Learning from mutations in a nanobody against a phosphotransferase IIB component

The target is the lichenan-specific phosphotransferase enzyme IIB component from Bacillota: MIKIMLACSAGMSTSLLVTKMQEAAKEKGVECEIWAISEVNLQSEIEKCDVLLLGPQVRYILSKAKDLAAPHGIPVEVINMMDYGRCNGKAVLERALELKK

The starting binder is a nanobody, numbered sequentially along its chain: QVQLVEYGGGSVQAGGYLRLSCVASGSTLTFFFMGWYRQAPGKERELVASILDDGYSDYADSVKGRFTISRDNAKNTVYLQMNSLKPEDTAVYYCAAMATGFPDYRYWGQGTQVTVSS

All structures and binding effects here are computed, not measured.

Problem: In trial 1, does G101P, in the binder's CDR3, show enhanced predicted affinity over the starting design?

Solution: No, comparable. Gly101 only grazes the target's Gly11, and proline makes no lasting contact. The binder's Phe32 reaches target Gln57 and its Asp104 gains a hydrogen bond to the backbone of target Ser15, without evident benefit. The starting design remains the baseline.

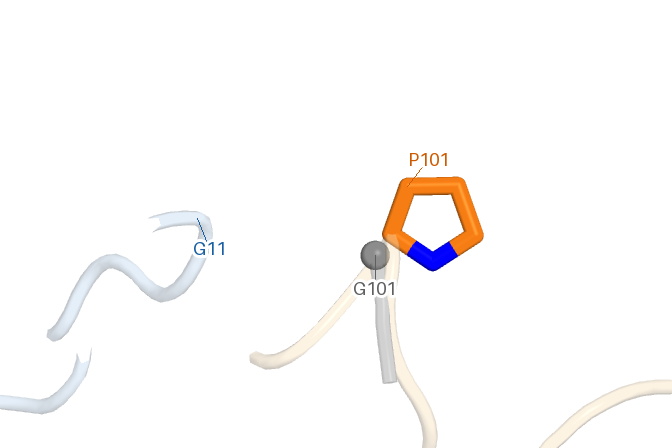
G101P beside target Gly11, with the old side chain gray, the new one orange and the target's residues blue. Throughout, dashed lines are the polar contacts of just the one model drawn; the description keeps to bonds found in a majority of the models.

Problem: In trial 2, is the CDR3 pair G101D and F102L neutral for predicted binding?

Solution: No, it is beneficial, and both mutations enter the baseline. Neither new side chain holds the target, but nearby the binder's Phe32 meets target Gln57, its Met98 meets target Tyr84, and its Thr100 backbone hydrogen-bonds to target Ser9. Binder Asp104 lets go of target Leu16. The pair may work by reshaping the loop, though neither mutation can be credited alone.

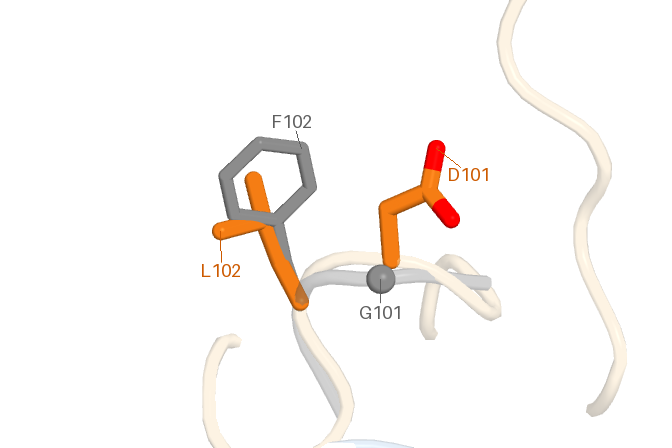
G101D and F102L, with the old binder laid onto the new pose and no target residue close enough to draw.

Problem: Trial 3 makes Y59E in CDR2. Keep or toss, binding-wise?

Solution: Toss; predicted binding worsens. Tyrosine and glutamate both merely brush the target's Met82, and the binder's Asp104 slips off target Ser15. These contacts explain little. Perhaps the ring supports the binder's own structure, or a negative charge is unwelcome here.

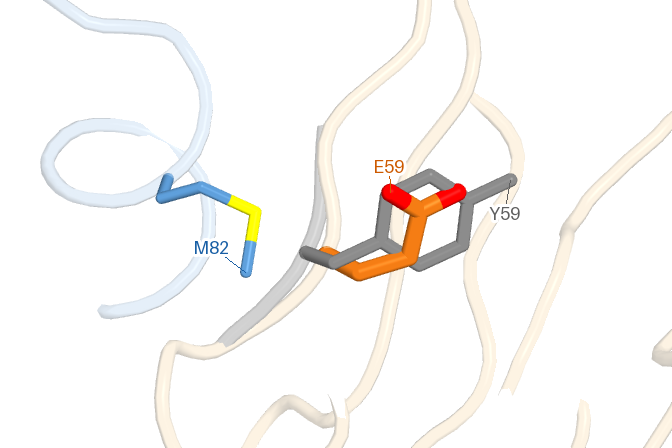
Y59E beside target Met82.

Problem: In trial 4, would ordering F32H in CDR1 with R106T in CDR3 give me a better binder than I have now?

Solution: No, a worse one is predicted. His32 stays against the target's Gln57 and trades nonpolar contact with target Tyr84 for a hydrogen bond. Thr106, much shorter than arginine, loses the hydrogen bond to the backbone of target Gly85. The binder's Met98 and Thr100 also lose their recent gains. Either mutation could be responsible, and both are dropped.

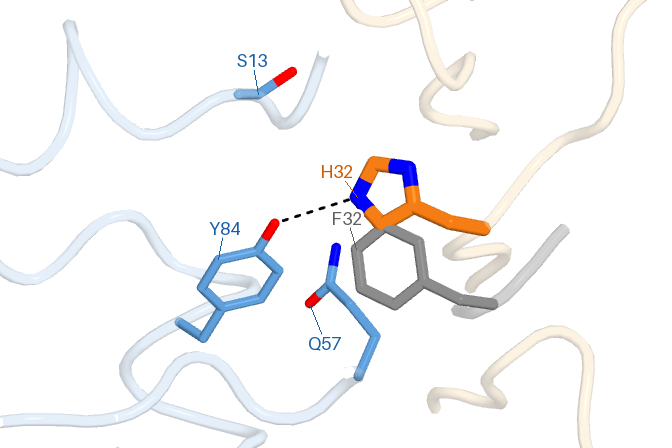
F32H with target Ser13, Gln57 and Tyr84.

Problem: In trial 5, can Y56Q in CDR2 be regarded as beneficial for engaging the target?

Solution: Yes, it is predicted to be beneficial, and it joins the baseline. Tyr56 rests on the target's Met81, whereas glutamine only skims Met81 and target Arg59, and the binder's Asp104 leaves target Ser15. The contacts do not account for the gain, but a large ring seems unnecessary here.

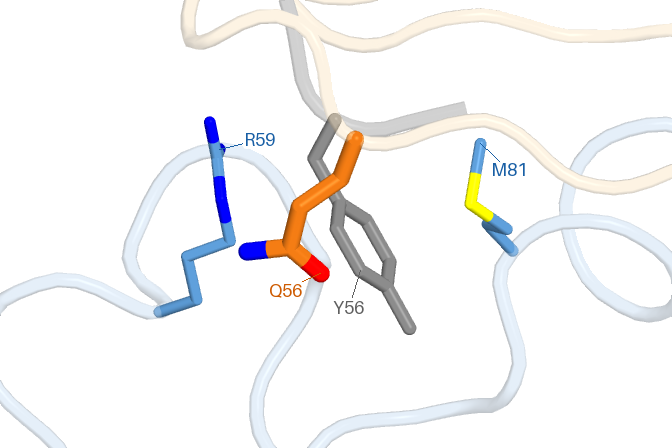
Y56Q near target Arg59 and Met81.

Problem: In trial 6, does the variant with S50A in CDR2 and L102P and D104E in CDR3 show enhanced predicted affinity over the baseline?

Solution: Yes, enhanced, and all three are carried forward. Ala50 settles against the target's Met81, which serine hardly reaches. Pro102 lies against target Met12 and Ser15, where leucine has no stable contact. Asp104 touches target Ser13, but the longer glutamate reaches target Leu16 and hydrogen-bonds to its backbone.

The binder's Asp101 now touches target Cys8 and hydrogen-bonds to Ser9, and its Ala99 backbone bonds to target Gln57. Proline may stiffen the loop in a useful shape, but the credit belongs to the set.

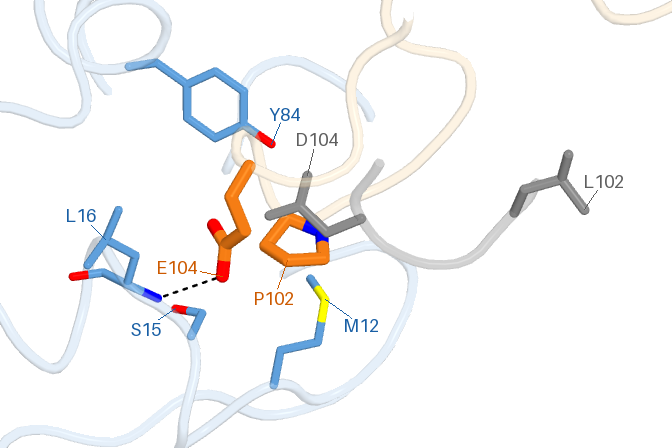
D104E and L102P with target Met12, Ser15, Leu16 and Tyr84, the old binder laid onto the new pose.

Problem: In trial 7, is Y59S in CDR2, with D101N and R106L in CDR3, a neutral change for predicted binding?

Solution: No, it is detrimental, and the baseline stands. Ser59, like tyrosine, scarcely meets the target's Met82. Asn101 gives up aspartate's contacts with target Cys8 and Met12 and its hydrogen bonding to Ser9, while Leu106 cannot bond to target Gly85. The binder's Ala99 and Pro102 disengage too. Asparagine is about the size of aspartate, so charge may matter at 101, though the other mutations cloud that inference.

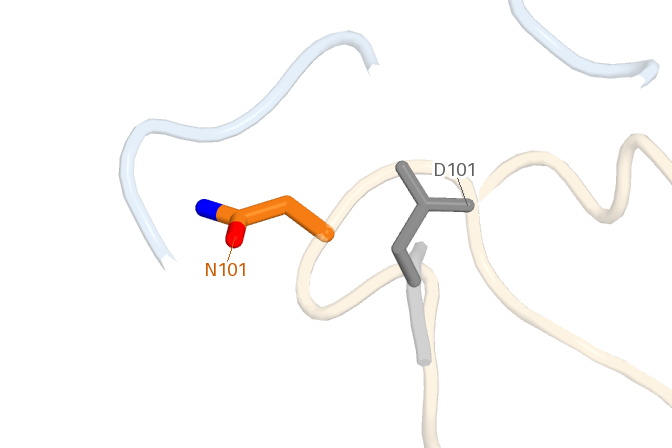
D101N, with the old binder laid onto the new pose and no target residue close enough to draw.

Problem: Trial 8 combines Q56L in CDR2 with T100Q and E104W in CDR3. Keep or toss?

Solution: Toss; predicted binding worsens greatly. Leu56 makes firmer contact with the target's Met81, and Gln100 turns threonine's faint contacts into a hydrogen bond to target Ser9 and contact with Gln57. However, Trp104 lies on target Met12, abandoning glutamate's bond to Leu16, and the binder's Phe32, Ala50 and Ala99 each lose a partner. New contacts at mutated positions can come with losses elsewhere.

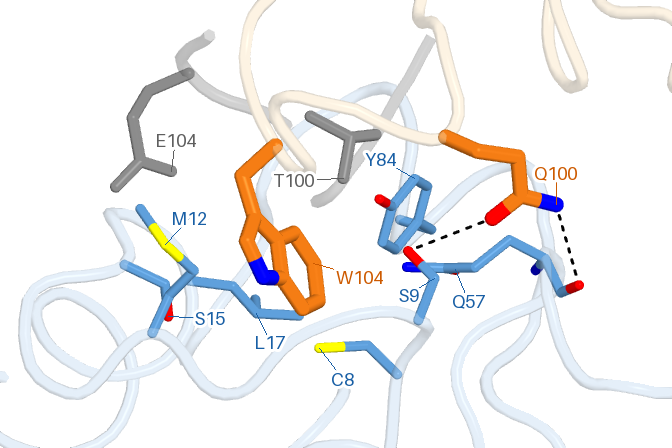
E104W and T100Q with target Cys8, Ser9, Met12, Ser15, Leu17, Gln57 and Tyr84, the old binder laid onto the new pose.

Problem: In trial 9, would ordering S57D in CDR2 with R106S in CDR3 get me a better binder?

Solution: No, it is expected to be worse, so neither stays. Binder position 57 remains at the fringe of the target's Met81. Ser106 loses the hydrogen bond to target Gly85, and the binder's Ala99 releases target Gln57. Threonine, leucine and serine at 106 all forfeit the Gly85 bond, suggesting that arginine's long reach to the backbone matters, although each comes with other mutations.

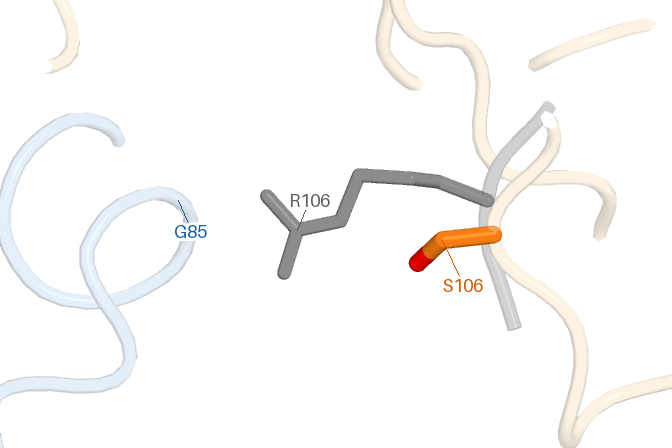
R106S near target Gly85.

Problem: In trial 10, can L52F and S57T in CDR2, with D101G in CDR3, be regarded as beneficial?

Solution: No, the set is predicted to be strongly detrimental and is discarded. No reliable binding arrangement emerges, so only the old contacts offer clues. Binder Leu52 sits among the target's Pro56, Arg59 and Met81, where phenylalanine may be too bulky, and glycine removes the side chain that engages target Cys8, Ser9 and Met12. Binder Ser57 has little contact to lose.

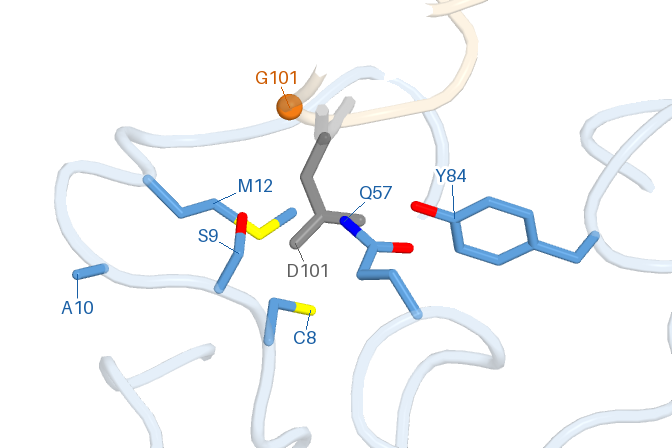
D101G with target Cys8, Ser9, Ala10, Met12, Gln57 and Tyr84.

Problem: In trial 11, does Y59F in CDR2 show enhanced predicted affinity over the baseline?

Solution: No, comparable, so tyrosine stays. Both rings just graze the target's Met82. The hydroxyl appears dispensable, and the poorer results with glutamate and, in combination, serine fit a preference for an aromatic ring.

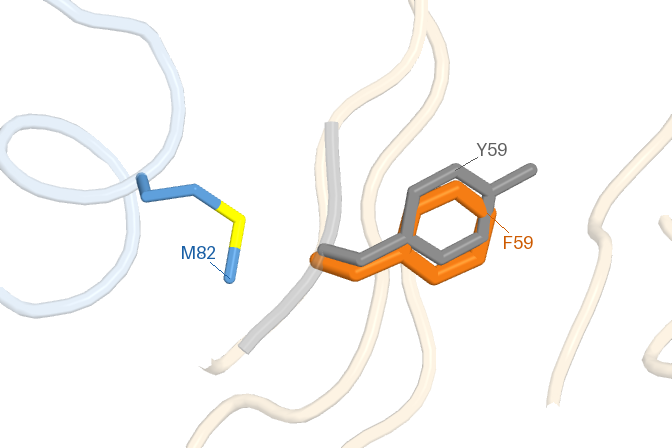
Y59F beside target Met82.

Problem: In trial 12, is the CDR2 pair I51T and L52A neutral for predicted binding?

Solution: No, it is highly detrimental and is set aside. Ala52 retains the target's Met81 but loses Pro56 and Arg59, while the faint contact of binder position 51 moves from target Met81 to Met82. The binder shifts, and its framework Leu47 leaves target Met82 and Gly85, despite a new salt bridge from its Asp58 to target Arg86. Leucine may be the size that fills the space at 52, though changing Ile51 could also disturb the fold.

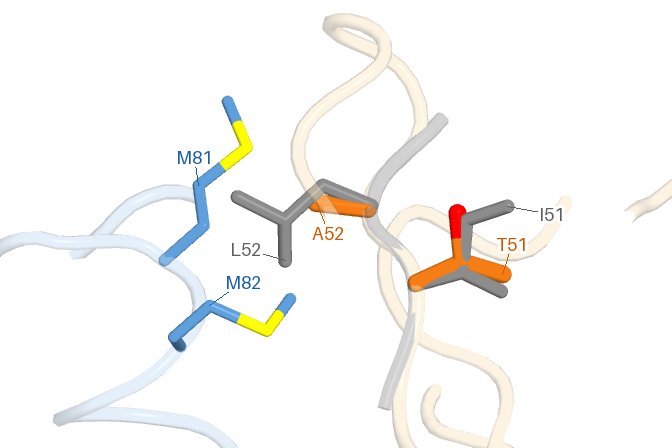
L52A and I51T with target Met81 and Met82, the old binder laid onto the new pose.

Problem: Trial 13 makes F33N in CDR1. Keep or toss?

Solution: Toss; predicted binding falls sharply. Phe33 covers the target's Gly85, whose lack of a side chain lets a ring lie close. Asparagine instead hydrogen-bonds to target Gln57, and the binder's Phe32 comes away from target Pro56, Gln57 and Tyr84. New hydrogen bonds from binder Asp53 and Gln56 do not compensate, so the ring probably helps seat its neighbor too.

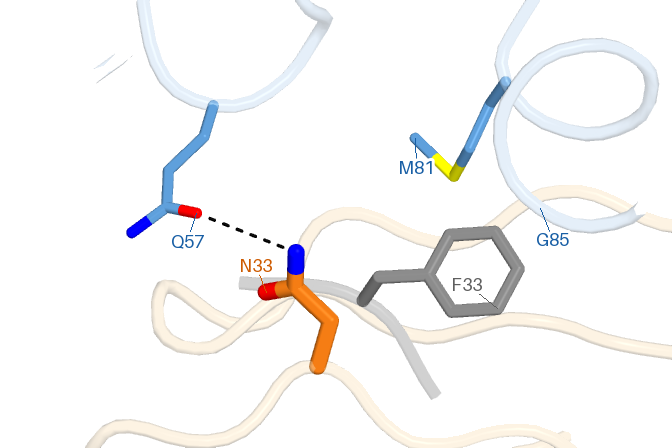
F33N with target Gln57, Met81 and Gly85.

Problem: In trial 14, would ordering F33E in CDR1 with D54N and Y59F in CDR2 give me a better binder?

Solution: No, a far worse one is predicted, with no trustworthy model of the complex. The baseline is unchanged. Glu33 replaces the ring over the target's Gly85 with a charge, and Asn54 lacks the charge behind aspartate's salt bridge to target Arg59. Y59F is neutral alone, so suspicion falls on the other two.

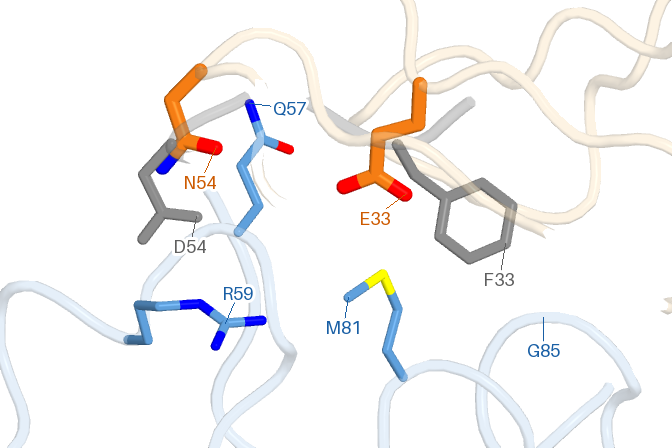
F33E and D54N with target Gln57, Arg59, Met81 and Gly85.

Problem: In trial 15, can D58T in CDR2 be regarded as beneficial?

Solution: No, it is predicted to be detrimental, and aspartate stays. Both side chains contact the target's Met81 and Met82. Yet the binder's Ala50 leaves Met81 and its Asp101 stops hydrogen-bonding to target Ser9, while its Phe33 and Tyr37 gain contact with target Tyr84 and Gly85, respectively. A subtle reseating may be the cause; the local contacts do not explain it.

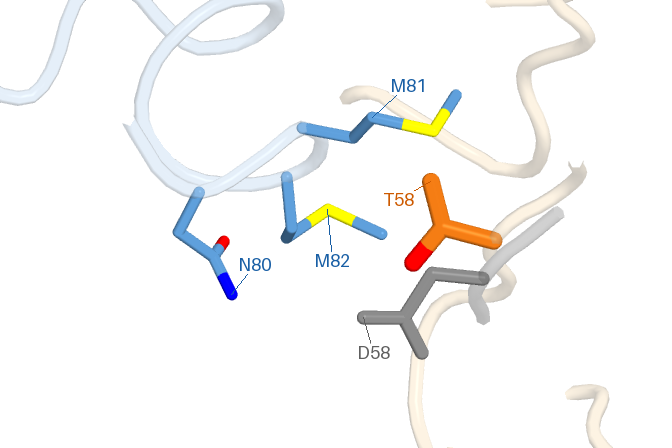
D58T with target Asn80, Met81 and Met82.

Problem: In trial 16, does A50L in CDR2 show enhanced predicted affinity over the baseline?

Solution: No, greatly diminished, so alanine stays. Leucine still touches the target's Met81, but the binder's Phe32, Phe33 and Ala99 lose target Pro56, Gly85 and Gln57, respectively. The larger side chain probably props the surfaces apart.

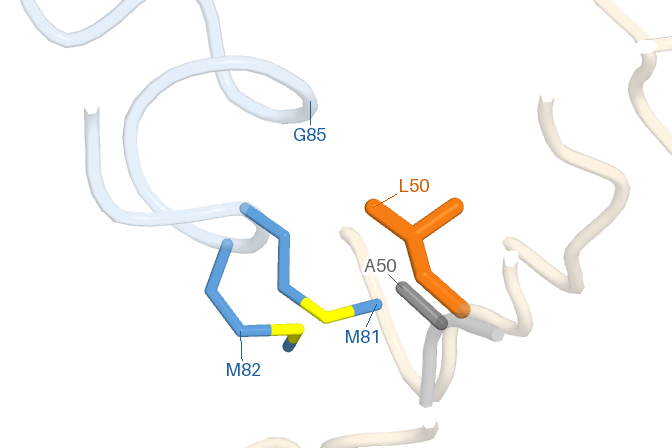
A50L with target Met81, Met82 and Gly85.

Problem: In trial 17, is A50I in CDR2 with E104W in CDR3 neutral for predicted binding?

Solution: No, it is severely detrimental and is dropped. Ile50 keeps the target's Met81, while Trp104 exchanges the bond to target Leu16 for contact with Ala10 and Met12. The binder shifts, and its Phe33, Leu52 and Met98 lose target Gly85, Pro56 and Tyr84, respectively. Crowding at 50 would fit the leucine result, but tryptophan may share the blame.

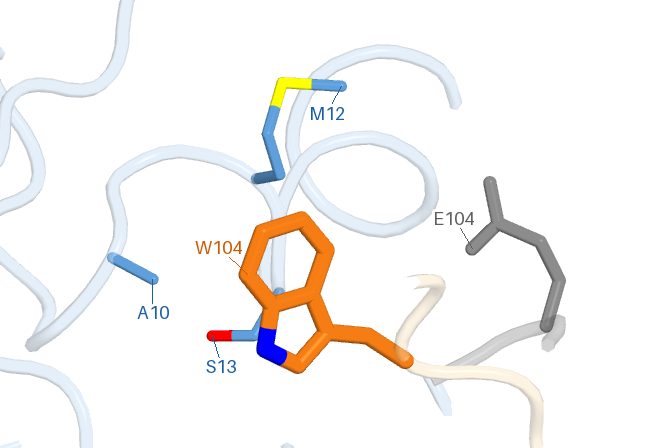
E104W with target Ala10, Met12 and Ser13, the old binder laid onto the new pose.

The best design overall comes from trial 6 and carries S50A, Y56Q, G101D, F102P and D104E. It is predicted to bind far better than the start, with a confidently modelled interface.

Its sequence is: QVQLVEYGGGSVQAGGYLRLSCVASGSTLTFFFMGWYRQAPGKERELVAAILDDGQSDYADSVKGRFTISRDNAKNTVYLQMNSLKPEDTAVYYCAAMATDPPEYRYWGQGTQVTVSS

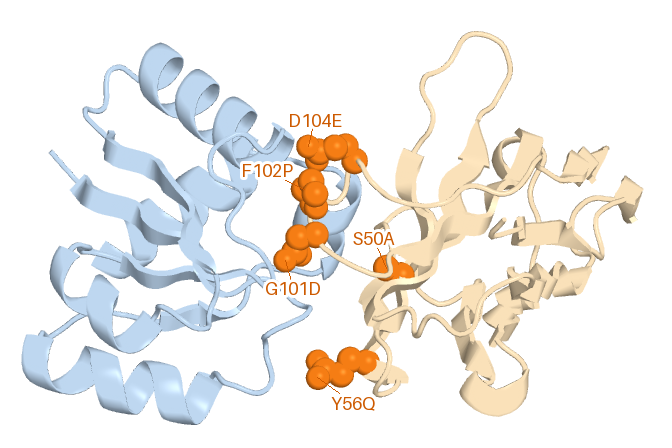
The whole final complex, with the target pale blue, the binder pale orange and side chains that differ from the start as orange spheres.

The predictions favor a close, largely nonpolar fit over the target's Met81 to Gly85. On the binder, that means a small residue at 50, a medium hydrophobic one at 52 and an aromatic ring at 33, supported by Phe32, Leu47, Met98 and Pro103. Aspartate is preferred to threonine at 58, glutamine to tyrosine at 56, and a ring suits 59.

Around that core, the favored design offers hydrogen bonds from Tyr37 and Arg106 to the backbone of target Gly85, and acidic Asp53 and Asp54 to target Arg59. Its CDR3 presents Asp101, Pro102 and Glu104 to the target's Cys8 to Leu16 stretch, although these are supported only by combined mutations.

The predictions argue most directly against bulk at binder position 50, a polar replacement at 33 and glutamate at 59. With less certainty, they also discourage resizing Leu52, removing the charge at 54 or 101, placing tryptophan at 104 and shortening Arg106.